A binder for this site on a DinB family protein from Chloroflexota has to cover exposed hydrophobic side chains while accommodating the charged and polar groups scattered among them. Every structure and binding outcome here comes from a computer model, with no experiment behind it.

Target sequence: MPGQGNRIDFVTGAPEKYARLVDGLSIVPNQYRDAVGRVSDAVMRQEPSDSWSLQRILAHVVFVTEANDVFIHQMATMTEPVRKEFPMGFEAIDLEPLSADELLQHIEDALGRTVALLSGTPDAAWGRPGYIGGQRRSLKQVVEGHIAHFDEHLTEMRRMLGVPATR

Starting minibinder: QLNVELSAEQILGRFGKIIRVYRAFIRSPESSPREKEFYRRSIRLARRYARKVRRVGAKGTSARVIRAVNRLLNRFFRDWERLFKEYYG

Predicted complex (target, then binder):
């Protein structure tokens, strides 16, 4: 494989490989709308004794979605950008009062921007580095982590609602 | 260099998201004073460019105006990268 750092590895990549990651992000707004788009406000805000409400989880996902959109754009335009790990408990202050529809719209808007950027990103740029909490990450790894984070919370919310896995 | 041309409204929206994210990092007790200084300066930079984009965008939505606001966005990213290097080397 041309993964030895030469020009070929970064220029000619496998479009299907990175297209699959972009597709993985592009389906997320519909997945989240399907999971919670018809859930009542009362159910969304119900606080279980040992976990976050659905509303707080969704607000957390919105914050992470917007923060990753910012960081992914930084990785496309800057040399080795740096970001910290996400703060816990603070991201929900401004977002949690919004309706679920508003939160879902924020996810759609941020992912629309991210997908548009990544769809125009040359294969070679997917290896560009940045740092999160002192750990080096490539653009590819940031996108993979972003997808995994969506999957984690989607699974959590479906379980809380008693919804069977859709696949 | 981004190849996607954005409207003034889209660019202003992006500045708004940067500001929201960095405000959350400023509020975090895990952020050091030096990190908070960087976040505050980044917010001021985004606000400065937001004013420039609003002024140019007020001239309309012609191709010339779109190119002008996108040049401002590119300058913002260059200035922001310089700020990054000041704090993170």

Each mutant is an edit of the binder, made on the running best and compared with it.

## Mutant 1: E35→N

E35, on the binder's second helix, forms a salt bridge with K84 in a target loop. With asparagine there, the mutant comes out far behind the starting design in the prediction. The model can no longer place the binder reliably. Asparagine is shorter and neutral, so the lost charge pair is the likely cause.

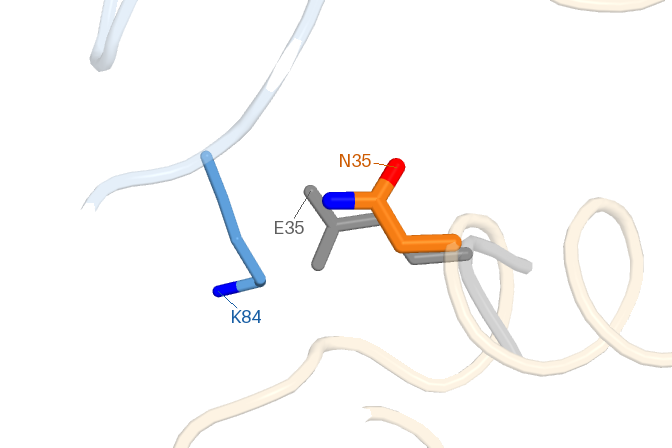
E35→N laid onto the earlier pose near target K84, with the old side chain gray, the new one orange and the target blue. Here and below, any dashes link polar atoms that lie close in one sampled model; the text counts only contacts that most of the models share.

## Mutant 2: F84→H

F84, on the binder's third helix, rests against target Q74, M78, P81 and V82. Histidine comes out far ahead in the prediction, and this mutant becomes the running best.

H84 still lies against M78 and P81, gives up packing with Q74 and V82, and hydrogen-bonds to the V82 backbone. Nearby, binder E81 loses a hydrogen bond to target T79. Loops often leave backbone polar groups available, so a ring that can both pack and hydrogen-bond probably suits this spot.

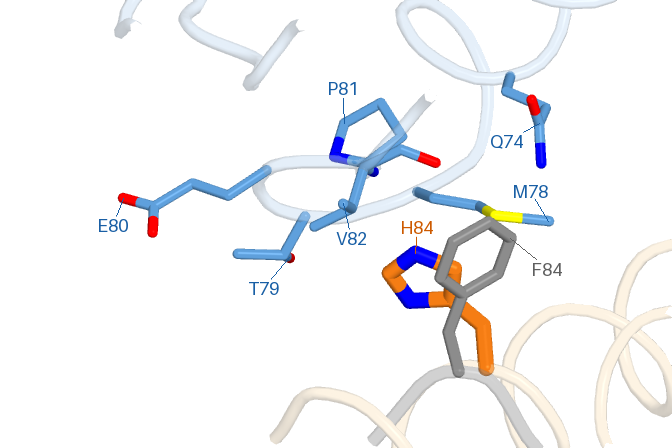
F84→H beside target Q74 and the stretch from M78 to V82.

## Mutant 3: A24→S

Binder A24, on the first helix, touches target F63 and E91. The prediction puts serine far behind, and no dependable complex emerges. Plausibly, its hydroxyl pays to shed water against the F63 ring, and serine also favors helices less than alanine does.

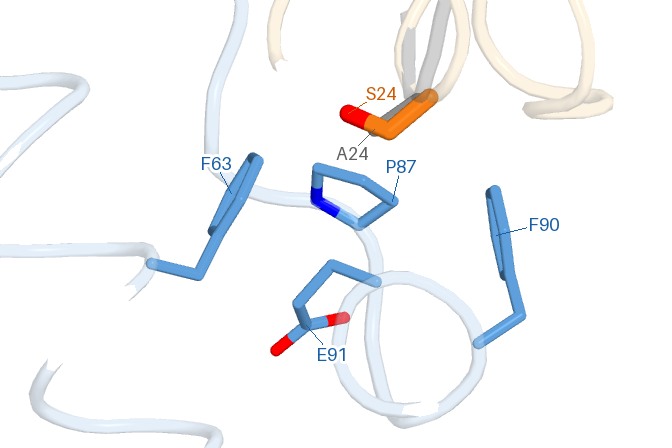
A24→S laid onto the earlier pose, with target F63, P87, F90 and E91.

## Mutant 4: E30→I

E30, in the loop after the binder's first helix, hydrogen-bonds to target K84 through its own backbone. The isoleucine mutant falls far behind in the prediction, and its position on the target becomes uncertain. A backbone bond does not require glutamate, so that contact alone cannot explain the drop.

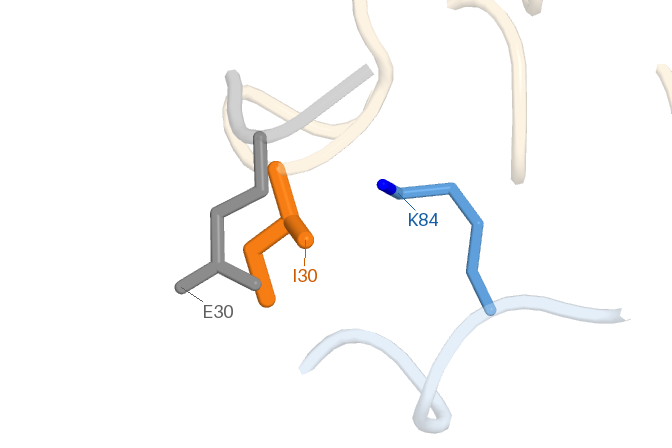
E30→I superimposed on the earlier pose, next to target K84.

## Mutant 5: E30→V

The same binder glutamate, with its backbone bond to target K84, now becomes valine. This comes out far behind in the prediction, without a trustworthy placement. Both replacements are β-branched and uncharged, so the problem could be loop shape, lost negative charge near K84, or both.

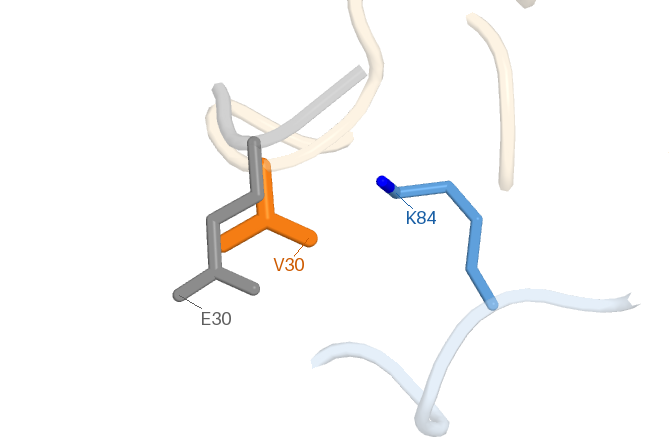
E30→V and target K84, shown in the earlier pose.

## Mutant 6: E81→M

E81, on the binder's third helix, leans on target M78. Methionine comes out behind in the prediction. It touches M78 as well, so the contacts offer no clear explanation.

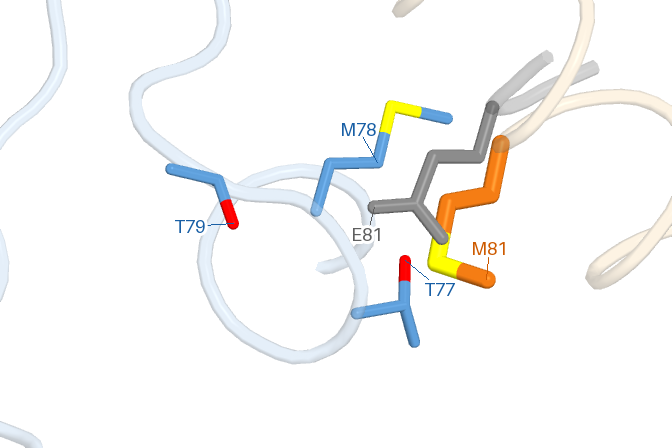
E81→M alongside target T77, M78 and T79.

## Mutant 7: A24→E

Binder A24, next to target F63 and E91, now becomes glutamate. In the prediction this lands far behind, with no settled binding geometry. A long acidic side chain may crowd F63 and be repelled by E91.

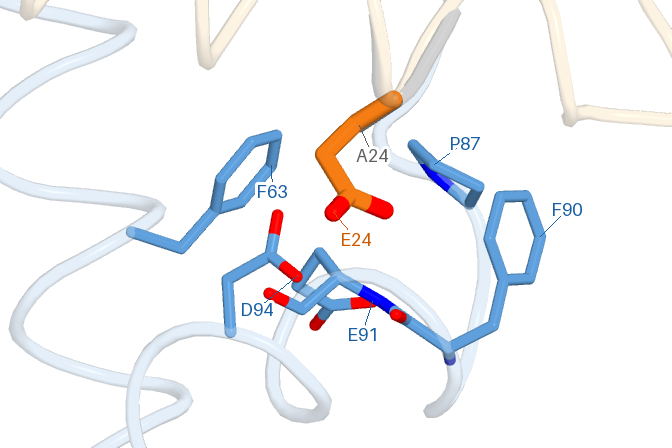
A24→E overlaid on the earlier pose, with target F63, P87, F90, E91 and D94.

## Mutant 8: Y88→F

Y88, near the end of the binder's third helix, sits against target V82. Removing its hydroxyl leaves the mutant behind in the prediction. F88 keeps the V82 contact, so the contacts do not account for the difference. Perhaps tyrosine's polar tip is more comfortable facing water.

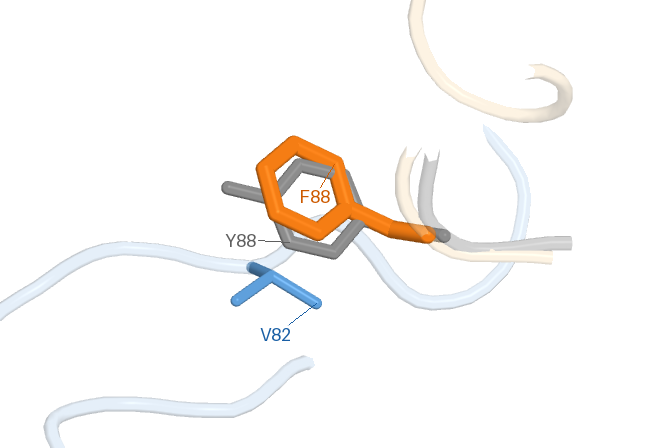
Y88→F next to target V82.

## Mutant 9: K17→S

K17, on the binder's first helix, lies along target E66, forms a salt bridge with it, and hydrogen-bonds to target H106. Serine comes out far ahead in the prediction and joins H84 in the running best.

S17 still touches E66 and hydrogen-bonds to both E66 and target R113. Elsewhere, binder R14 gains a salt bridge with target D69, binder R27 reaches target I93, and binder A24 leaves target E91. A small neutral hydroxyl probably fits between an acid and a base better than lysine, whose charge suits only one of them.

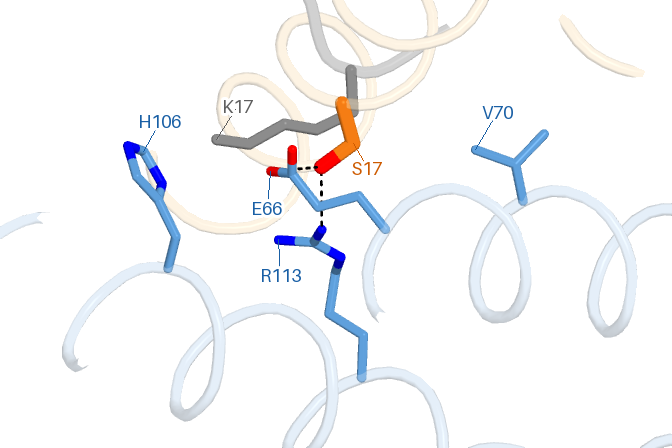
K17→S among target E66, V70, H106 and R113.

## Mutant 10: A24→D

Binder A24 now touches only target F63. With aspartate, the mutant comes out behind in the prediction. D24 keeps F63 and hydrogen-bonds to the backbone of target A92, but sits near the acidic target D94, and that repulsion may outweigh the new bond. Because the running best has changed, the milder loss does not show that aspartate beats serine or glutamate here.

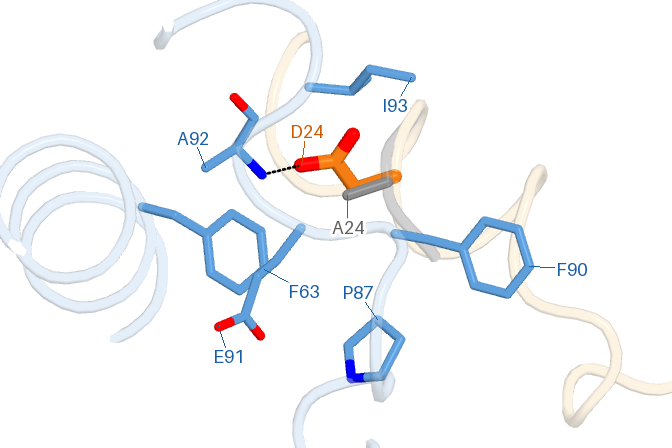
A24→D with target F63, P87 and the stretch from F90 to I93.

## Mutant 11: R14→F

R14, on the binder's first helix, forms a salt bridge with target D69, hydrogen-bonds to target H73, and presses against H73 and the like-charged target R113. The prediction places phenylalanine ahead, and it is carried forward with S17 and H84.

F14 gives up the polar bonds and nestles against target V70, H73 and R113. Covering V70 and relieving the repulsion between two arginines likely more than repays that loss.

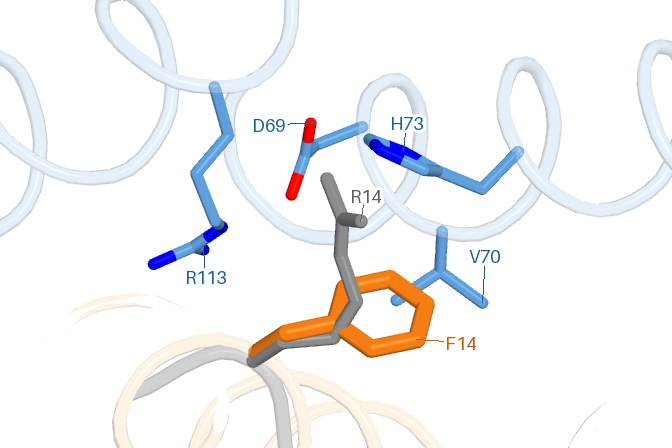
R14→F beside target D69, V70, H73 and R113.

## Mutant 12: L2→Y

L2, in the binder's N-terminal loop, contacts target H73. Tyrosine comes out about level in the prediction, so leucine stays. Y2 hydrogen-bonds to H73 and spreads over target H73, T77 and L117. The extra contacts bring no evident benefit, possibly because ordering a chain end has its own cost.

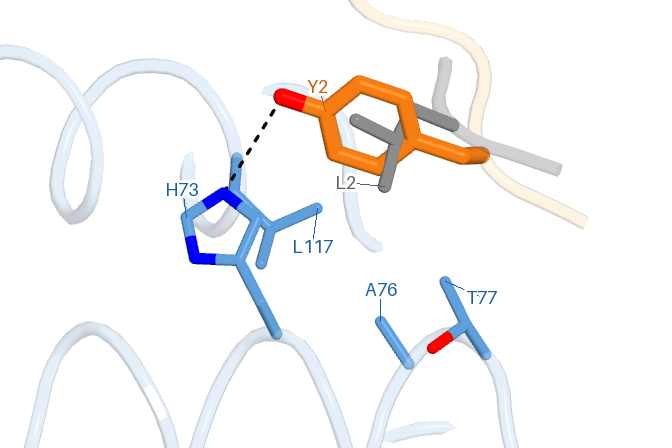
L2→Y near target H73, A76, T77 and L117.

## Mutant 13: I18→S

I18, on the binder's first helix, rests on target V70. The prediction is essentially unchanged with serine, and the edit is not kept. S18 only grazes V70, while binder E81 picks up a hydrogen bond to the backbone of target T79. Binder F14 also covers V70, which may make the isoleucine dispensable.

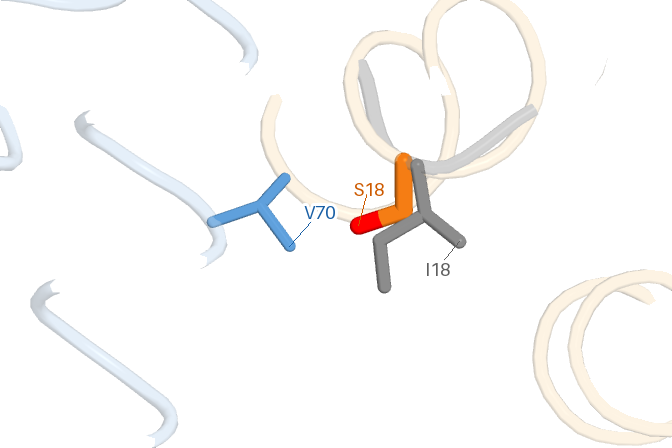
I18→S facing target V70.

## Mutant 14: K52→L

K52, on the binder's second helix, makes no lasting contact with the target. Leucine roughly ties in the prediction and is left out. It does not engage the target either, which probably explains the tie.

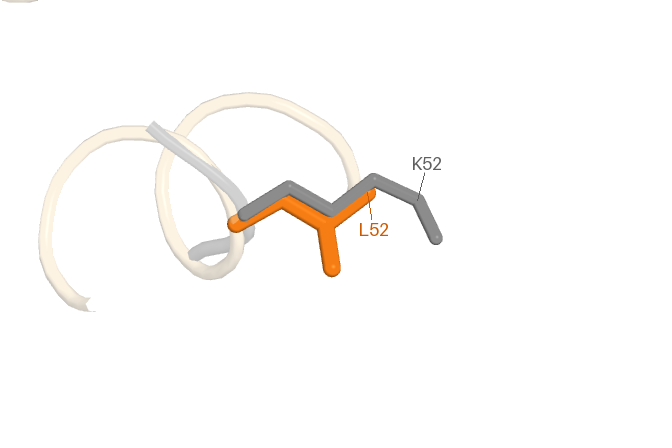
K52→L, with no target residue close enough to draw.

## Mutant 15: R27→Q

R27, at the end of the binder's first helix, lies against target F90 and forms a salt bridge with target D94. Glutamine comes out about even in the prediction, so arginine remains. Q27 keeps F90 without the salt bridge, suggesting that this charge pair adds little.

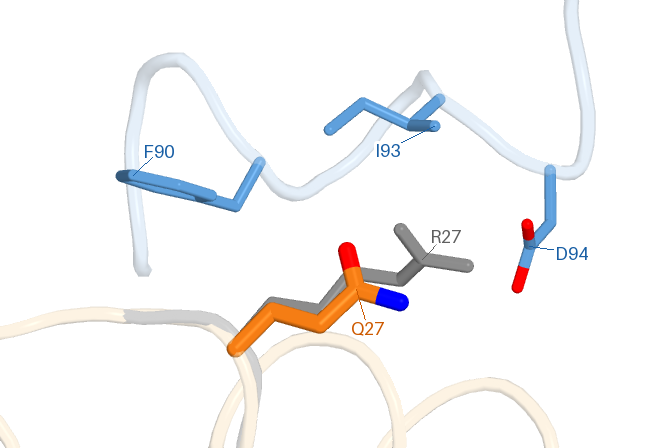
R27→Q alongside target F90, I93 and D94.

## Mutant 16: G13→S

G13, on the binder's first helix, just brushes target R113. Serine is neither clearly ahead nor behind in the prediction, and the running best stands. S13 hydrogen-bonds to R113, but that may merely replace bonds to water.

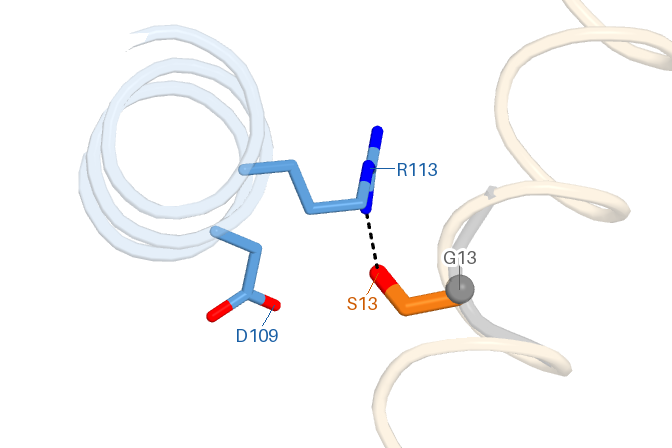
G13→S near target D109 and R113.

## What this target wants

The best design overall carries R14→F + K17→S + F84→H. It comes out far ahead of the start in the prediction, with a confidently modelled interface.

Final sequence: QLNVELSAEQILGFFGSIIRVYRAFIRSPESSPREKEFYRRSIRLARRYARKVRRVGAKGTSARVIRAVNRLLNRFFRDWERLHKEYYG

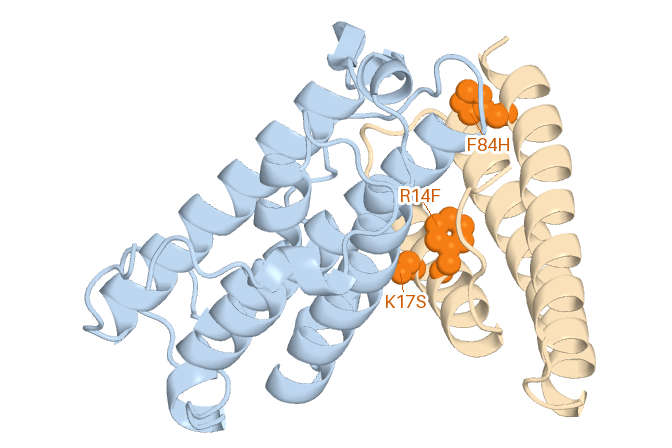
The final complex, with the target pale blue, the binder pale orange, and R14→F + K17→S + F84→H as orange spheres.

Along the binder's first helix, the predictions favor an aromatic ring at 14 against target V70, H73 and R113, a small hydrogen-bonding residue at 17 between target E66 and R113, and alanine at 24 against target F63. On the third helix, they favor histidine at 84 to reach the target V82 backbone, glutamate over methionine at 81, and tyrosine over phenylalanine at 88. Binder V21, F25, F77 and W80 supply further modelled packing, though no edit tests them. The edits tried at 2, 13, 18, 27 and 52 make little difference.

The predictions also favor keeping binder E30 and E35 beside target K84. They argue against β-branched hydrophobic residues at 30, polar or acidic residues at 24, and long positive side chains at 14 and 17, near target R113.